# Nanobody recognition of a GntR family regulator

The target is a GntR family transcriptional regulator from Bacillota.

Target sequence: MFTIDVMSRVPVYEQLIKQVEDQVLKGIMKEGDKMPSVRSLSMELSTNPNTIQKAYMELDRRGILVSVPGKGSFISAEALKIVGNQSKEKLSDLKEIVRKLAYAGVSKSEITDMIEEVYKRI

Starting nanobody, numbered sequentially: QVQLQESGGGLVQAGGSLRLSCAASGSITDDTYMGWYRQAPGKQRELVAVIRRTVTLYADSVKGRFTISRDNAKNTVYLQMDSLRPEDTAVYYCNAWEYTPDWEQYWGQGTQVTVSS

This is the structural model for those sequences.
């Protein structure tokens, strides 16, 4: 379900957050699905429980998880909408990147070709 | 600390509707979960629905029939119960907590919902 890249400059807890968000976006994790316990996931990934807890607390703060005493943490009904809105905010980042590439002389057709290639592989 | 007062319970025929309210007072923040549990005679207390801000979770048995909502101005959470069935008969408890290491929970006294055939 989850993997850790110890060579990445991205902190482990952020790697976990992004994997959860990605699985929600792709429909692999759905509303009401139960997350592994902090202890269980810590053992599976050989990762400090505090790191797992940090990831779960941040996902809870974002509203992607709902945390219920004695039952654990679950994918919220709003998780897909929340993650989808985060993805749409990346359109602003994309506009800025495209603007910088245009100033550097990258043609519109080069960018459009790249976009078509990406969509073909989806 | 946190005091919870339920209202809106009663007797209703199957297929009918009820709206439960839970007024909260005390140390409530935007990060406080509020929700509903229910307990039928001889059964364990079970989760019905929870809300924090606009984020929700429902038990499978009530999805599509029950809607939880929150009025932050009144510190009140509501449970709209539609298409009621006799198996929904239970004492409904309001509950509040925060996701912290201590998991401190607060409970109301409960309100009876009875659904007749």
């Amino acid at each position: 379900m989850f993997t850790i890249d110890v060579m990445s400059r991205v902190p482990v807890y952020e790697q976990l957050i992004k994997q959860v968000e990605d699985q929600v976006l792709k429909g692999i994790m759905k509303e009401g699905d139960k997350m592994p316990s902090v202890r269980s996931l810590s053992m599976e990934l050989s990762t400090n429980p505090n790191t797992i807890q940090k990831a779960y607390m941040e996902l809870d703060r974002r509203g992607i998880l709902v945390s219920v005493p004695g039952k654990g943490s679950f994918i919220s009904a709003e998780a897909l909408k929340i993650v989808g809105n985060q993805s749409k905010e990346k359109l602003s980042d994309l506009k800025e990147i495209v603007r910088k590439l245009a100033y550097a002389g990258v043609s519109k057709s080069e960018i459009t070709d790249m976009i078509e290639e990406v969509y073909k592989r989806i | 600390q946190v005091q919870l007062q339920e209202s809106g319970g009663g007797l209703v025929q199957a297929g009918g509707s009820l709206r439960l309210s839970c007024a909260a007072s005390g140390s409530i923040t935007d990060d406080t979960y509020m929700g509903w549990y229910r307990q039928a005679p001889g059964k364990q207390r079970e989760l019905v629905a929870v809300i924090r801000r606009t984020v929700t979770l429902y038990a499978d048995s009530v999805k599509g029939r029950f809607t939880i909502s929150r009025d932050n101005a009144k510190n009140t959470v509501y449970l709209q119960m539609d298409s009621l069935r006799p198996e929904d008969t239970a004492v409904y408890y309001c509950n509040a907590w925060e996701y912290t290491p201590d998991w401190e929970q607060y409970w109301g006294q409960g309100t009876q919902v009875t659904v007749s055939s």

All structures and outcomes described here are computed predictions, and none has been tested by experiment.

## 1. Y33->F/W103->R

The takeaway for Y33->F/W103->R is that predicted binding deteriorates sharply. In the starting binder, Y33 hydrogen-bonds to target D60 and the S67 backbone, while W103 lies against target S67, V68 and P69. The variant gives up both a hydroxyl and a broad ring, and no reliable complex emerges. Either loss could be responsible.

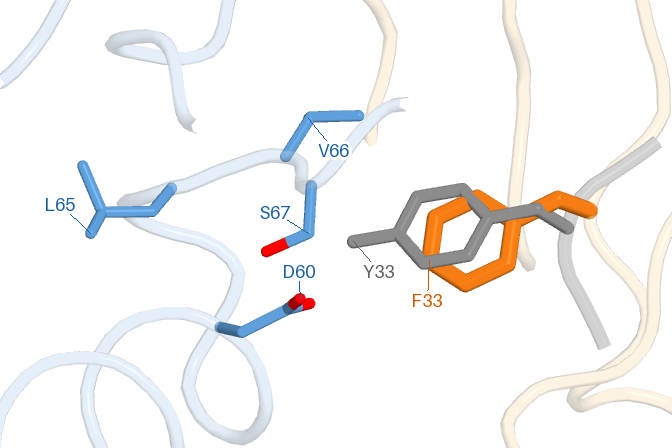
Y33->F near target D60, V66 and S67, with the old side chain gray, the new one orange and target residues blue. Throughout, dashed lines are the polar contacts of just the one model drawn; the text follows the consensus of the predictions, so the two can differ.

## 2. W97->K

If the binder undergoes W97->K, its complex is expected to form far less readily. W97, in CDR3, covers target V68 and P69 and hydrogen-bonds to the S67 backbone. With lysine the binder finds no convincing placement, suggesting that a flexible, charged chain cannot replace a ring on this nonpolar patch.

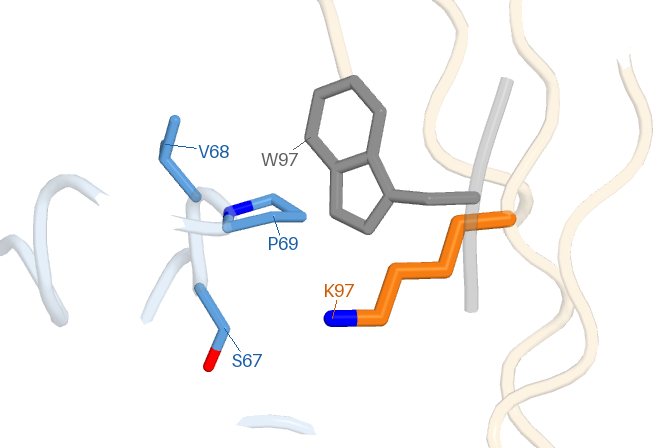
W97->K beside target S67, V68 and P69.

## 3. T56->S

For the T56->S variant, modelled binding persists essentially unchanged. Serine keeps this CDR2 position's hydrogen bonds to target A77 and E78, so threonine's methyl group appears dispensable here. The starting design is retained.

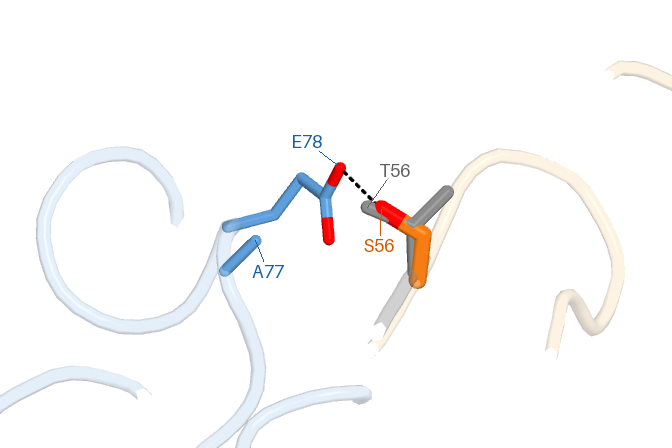
T56->S beside target A77 and E78.

## 4. D31->P/Y99->W

The D31->P/Y99->W variant's predicted affinity sinks below that of the starting design. Tryptophan preserves Y99's packing against target M57, D60 and S67 but loses its hydrogen bond to Q53, and binder R52 stops packing against target D60. Binder position 31 makes no lasting contact in either form, though proline could alter CDR1's shape.

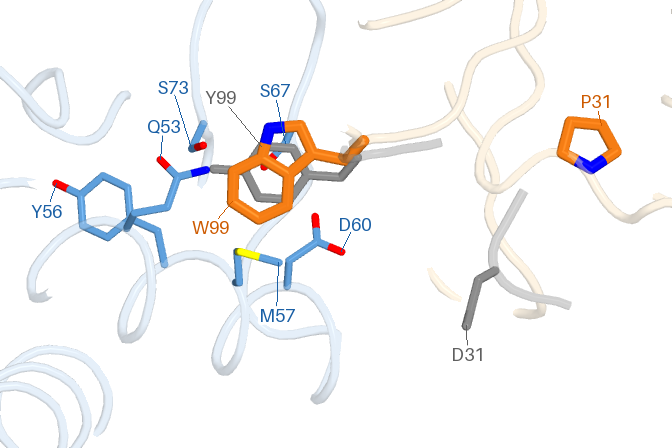
D31->P/Y99->W with target Q53, M57, D60 and S67.

## 5. Y58->P/W97->Y

After Y58->P/W97->Y, the computed affinity is higher, and both mutations are carried forward. Y97 keeps the hydrogen bond to the target's S67 backbone and rests on S67 and P69 instead of V68 and P69. P58 grazes target E31 and A77, whereas Y58 had no stable contact, and binder T56 gains packing against target E78. Either mutation may supply the benefit.

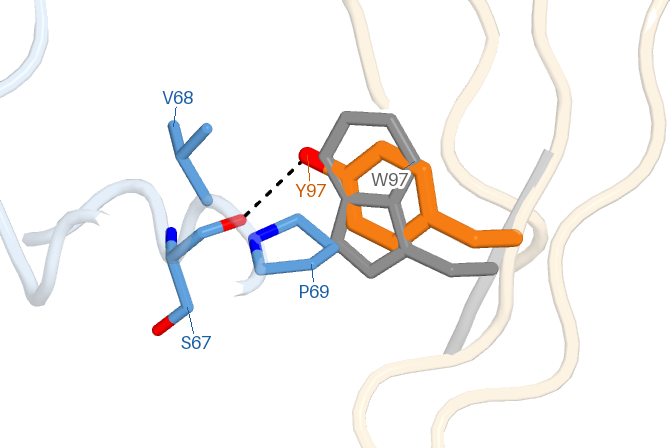
W97->Y beside target S67, V68 and P69.

## 6. Y99->E

The takeaway for Y99->E is that predicted binding holds steady, and the mutation is not kept. Glutamate loses the bond to target Q53 and the packing on M57 and D60, and brings a like charge near D60. A new hydrogen bond to target S67 may compensate.

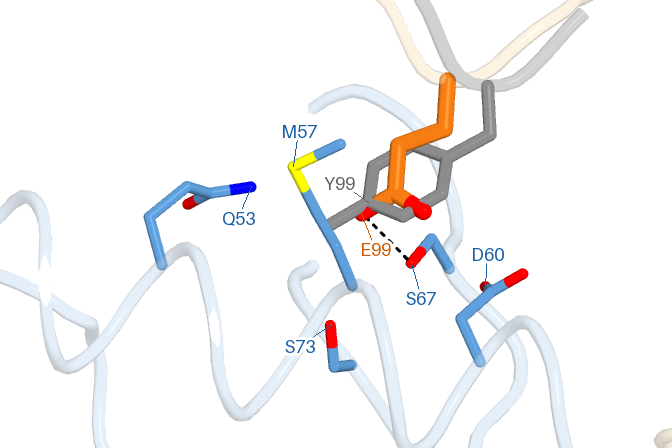
Y99->E among target Q53, M57, D60 and S67.

## 7. Y33->W/Y99->R

With Y33->W/Y99->R, the complex is predicted to form much less readily. Both tyrosines that meet target D60 are replaced, and no dependable arrangement remains. Arginine might seem to suit that aspartate, but its effect cannot be separated from possible crowding by tryptophan.

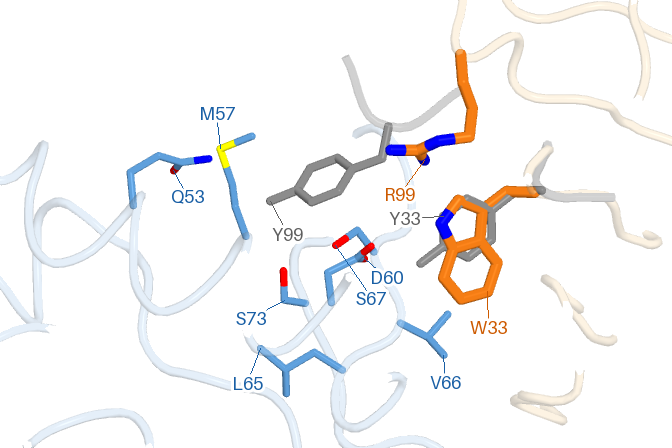
Y33->W/Y99->R laid onto the earlier design's pose, near target M57, D60 and S67.

## 8. R52->M/Y99->F

For the R52->M/Y99->F variant, modelled binding deteriorates. R52 forms a salt bridge with target D60 and a hydrogen bond to its backbone, whereas methionine only brushes it. F99 keeps tyrosine's packing but cannot bond to target Q53, and binder T56 loses its packing against target E78.

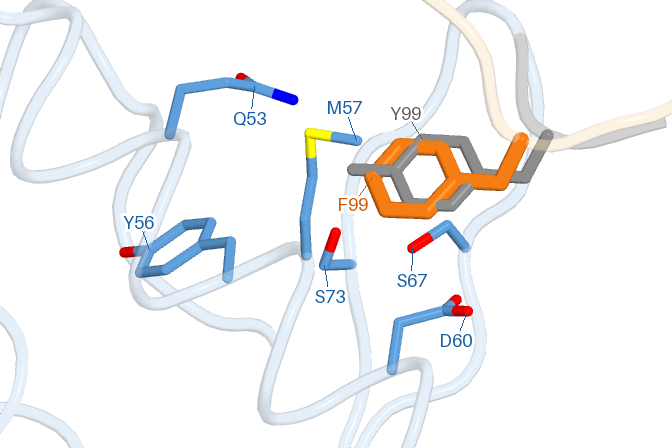
Y99->F among target Q53, M57, D60 and S67.

## 9. L57->M/Y97->D/Y99->F

The L57->M/Y97->D/Y99->F variant's predicted affinity falls far below that of the best design so far. It cannot be placed with confidence. Putting a carboxylate where Y97 meets target S67 and P69 is a plausible cause, although the mutations also disturb L57's seat on target V66 and F74 and remove Y99's hydroxyl.

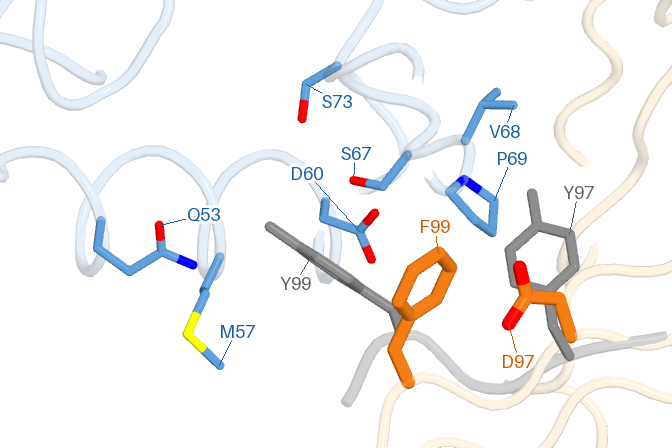
Y97->D/Y99->F laid onto the earlier design's pose, near target M57, S67 and P69.

## 10. R52->M

After R52->M alone, the computed affinity is lower. The salt bridge and backbone hydrogen bond to target D60 again give way to a glancing contact. This isolates arginine's contribution: a long side chain without the charged tip appears insufficient.

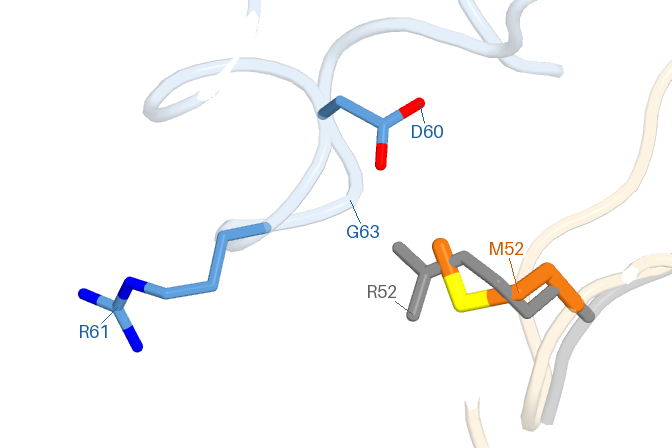
R52->M near target D60, R61 and G63.

## 11. V55->A

The takeaway for V55->A is that predicted binding improves, and the mutation is kept. Alanine sits against target G63 just as valine does. Elsewhere, binder Y33 gains packing on target S67, and binder K63 forms a salt bridge with target E31. The smaller side chain may let the binder settle more comfortably.

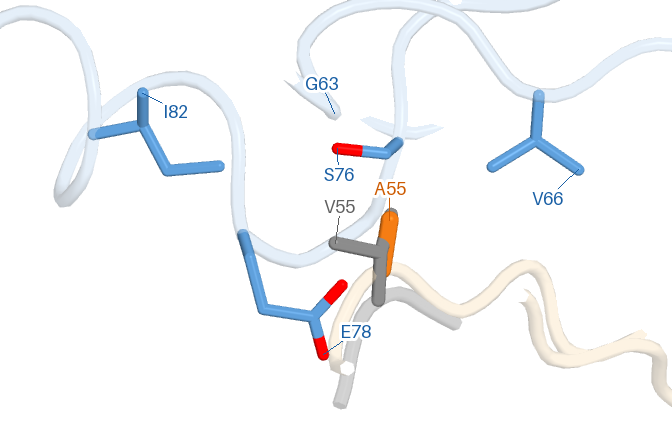
V55->A near target G63, S76 and E78.

## 12. Y33->R

If the binder undergoes Y33->R, its complex is expected to form far less readily. Arginine makes a salt bridge with target D60 but sacrifices tyrosine's packing on D60, V66 and S67 and its bond to the S67 backbone. The binder shifts, and its K63 parts from target E31. Charge pairing apparently cannot make up for lost fit.

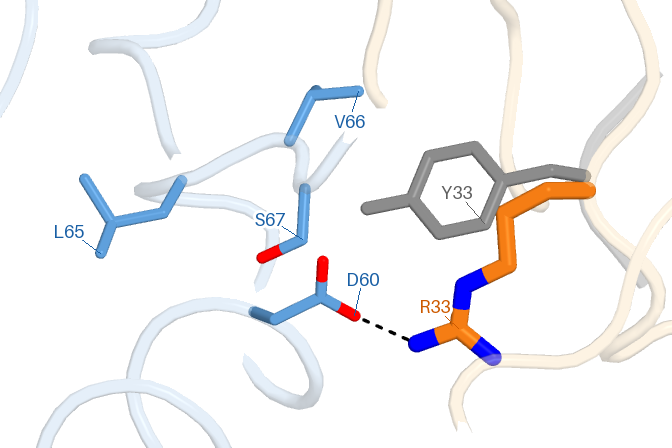
Y33->R near target D60, V66 and S67.

## 13. Y33->L/T56->Q

For the Y33->L/T56->Q variant, modelled binding deteriorates greatly. L33 touches target V68 and makes none of tyrosine's hydrogen bonds. Q56 keeps the backbone bond to target A77 but loses E78. Binder R52 and Y97 also lose their bonds to the target backbone, suggesting that the disruption spreads.

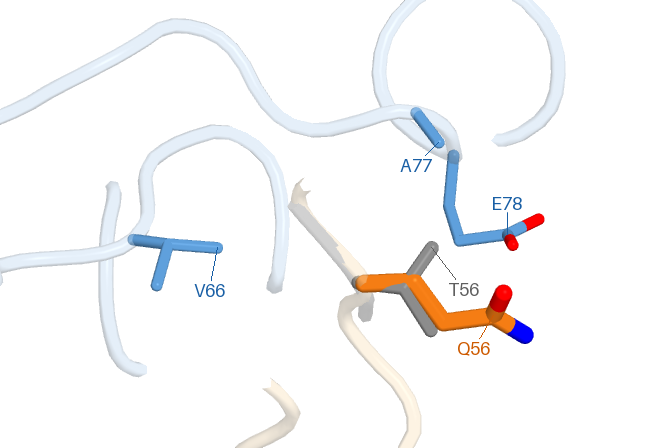
T56->Q near target V66, A77 and E78.

## 14. Y33->H/M34->L/T100->P

The Y33->H/M34->L/T100->P variant's predicted affinity rises above that of the best design so far, and all three mutations are carried forward. Of tyrosine's contacts, H33 retains only the hydrogen bond to target D60. L34, like methionine, makes no lasting contact, while P100 now skims target Q53 and M57.

Binder V50 gains packing on target V66, and binder R52 now leans on target R61 and bonds to its backbone. A compact histidine may allow this closer fit, or the other mutations may shape the loops; their shares are unresolved.

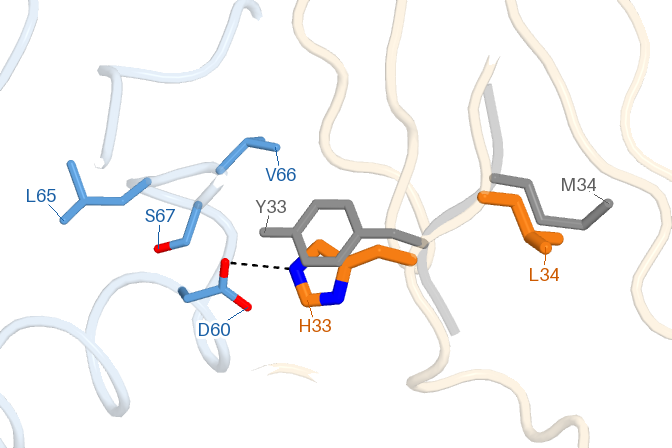
Y33->H/M34->L with target D60, V66 and S67.

## 15. V50->I/A55->Q

After V50->I/A55->Q, the computed affinity is lower. I50 reaches target V68 as well as V66. Q55 stays on target G63 while adding contact with S76 and a bond to the D60 backbone. These added contacts do not explain the decline.

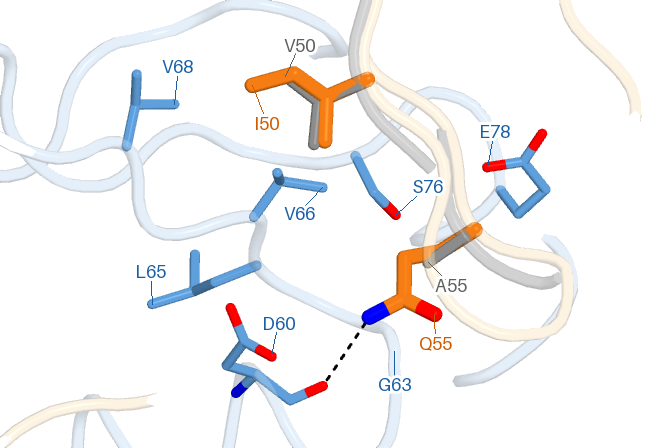
V50->I/A55->Q among target D60, G63, V66, V68 and S76.

## 16. V50->I/T54->I/Y99->K

The takeaway for V50->I/T54->I/Y99->K is that predicted binding deteriorates. I50 again adds target V68, and I54 trades a faint contact with target E78 for packing on I82. K99 scarcely reaches target M57, where tyrosine covers both M57 and S67. That loss may matter, although V50->I is also shared with the previous weaker variant.

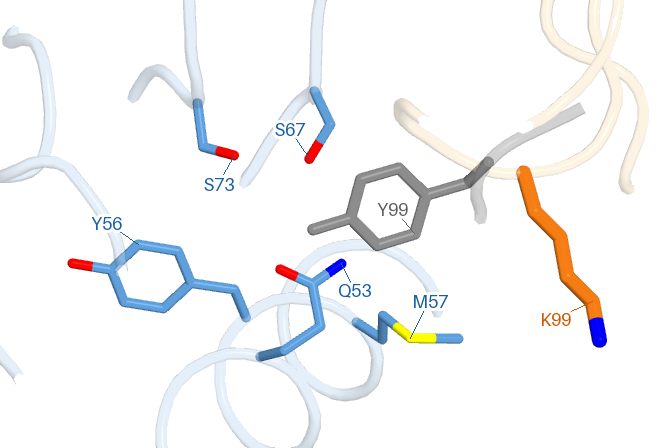
Y99->K near target Q53, M57 and S67.

## 17. Y97->T

With Y97->T, the complex is predicted to form much less readily. Threonine still touches target P69 but loses both the packing and the backbone bond at S67. Binder R52 and W103 also lose packing on target R61 and V68, respectively. A hydroxyl seems inadequate without the ring's reach and surface.

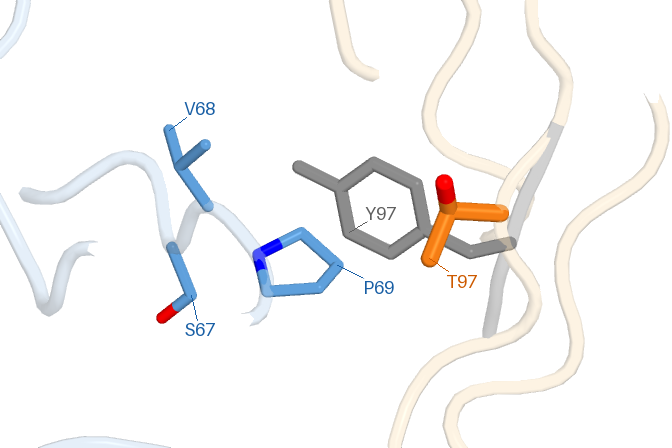
Y97->T beside target S67, V68 and P69.

## 18. T54->H/A55->R/T56->K

For the T54->H/A55->R/T56->K variant, modelled binding deteriorates severely, leaving no credible complex. Positive charge might appear to complement target E78, which T54 grazes. However, the larger side chains probably crowd A55's place on target G63 and disrupt T56's bonds to target A77 and E78. No single mutation can be blamed.

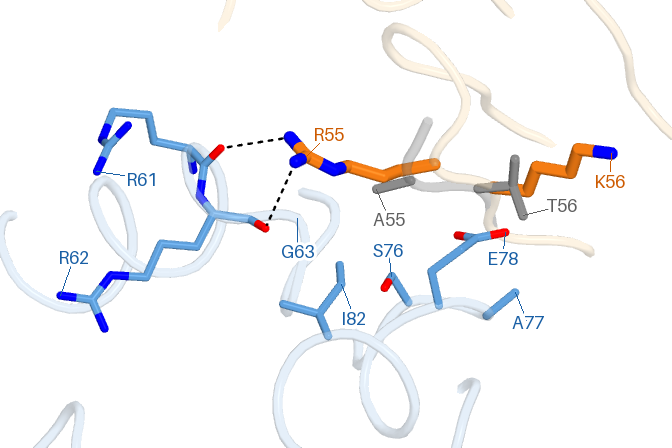
A55->R/T56->K near target G63, A77 and E78.

## 19. L57->W/Y97->G

The L57->W/Y97->G variant's predicted affinity sinks far below that of the best design so far. No trustworthy placement is found. Glycine removes the ring that engages target S67 and P69, and tryptophan may be too large for leucine's site on target V66 and F74.

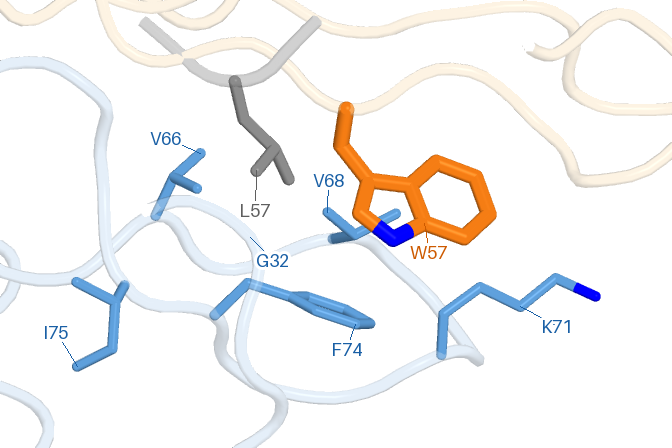
L57->W near target V66, V68 and F74.

## The final design

The best design overall carries Y33->H/M34->L/V55->A/Y58->P/W97->Y/T100->P and is predicted to bind far better than the starting nanobody, with a confidently modelled interface.

Final sequence: QVQLQESGGGLVQAGGSLRLSCAASGSITDDTHLGWYRQAPGKQRELVAVIRRTATLPADSVKGRFTISRDNAKNTVYLQMDSLRPEDTAVYYCNAYEYPPDWEQYWGQGTQVTVSS

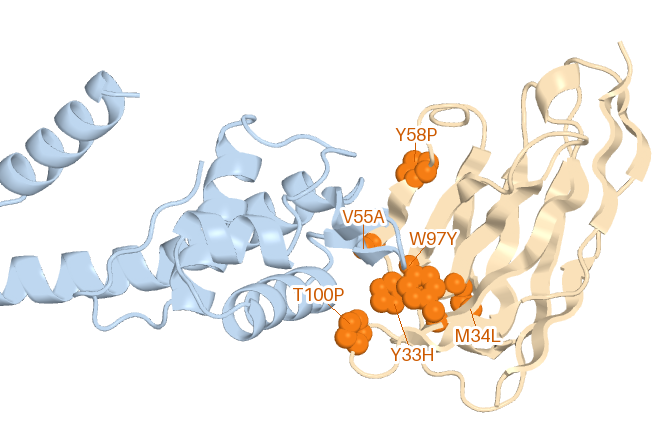
The final complex, with the target pale blue, the binder pale orange and side chains that differ from the start as orange spheres.

## What this target wants from a binder

Around target D60, the predictions favor arginine at binder position 52 for the salt bridge and backbone bonds, together with a hydrogen-bonding ring, histidine or tyrosine, at 33.

Along target V66 to P69, they favor an aromatic residue at binder position 97 that can bond to the target's S67 backbone, either tyrosine or tryptophan. Binder L47, V50, L57, W103 and Q105 supply the surrounding packing, though none is varied alone. Binder Y99 covers target M57 and S67, but glutamate is tolerated there in an earlier design.

Near target G63, A77 and E78, the predictions favor small binder side chains: alanine at 55, and threonine or serine at 56.

They disfavor lysine or a short side chain at binder position 97, arginine at 33 and methionine at 52. Combined mutations also caution against added bulk in CDR2, where extra contacts need not improve predicted binding.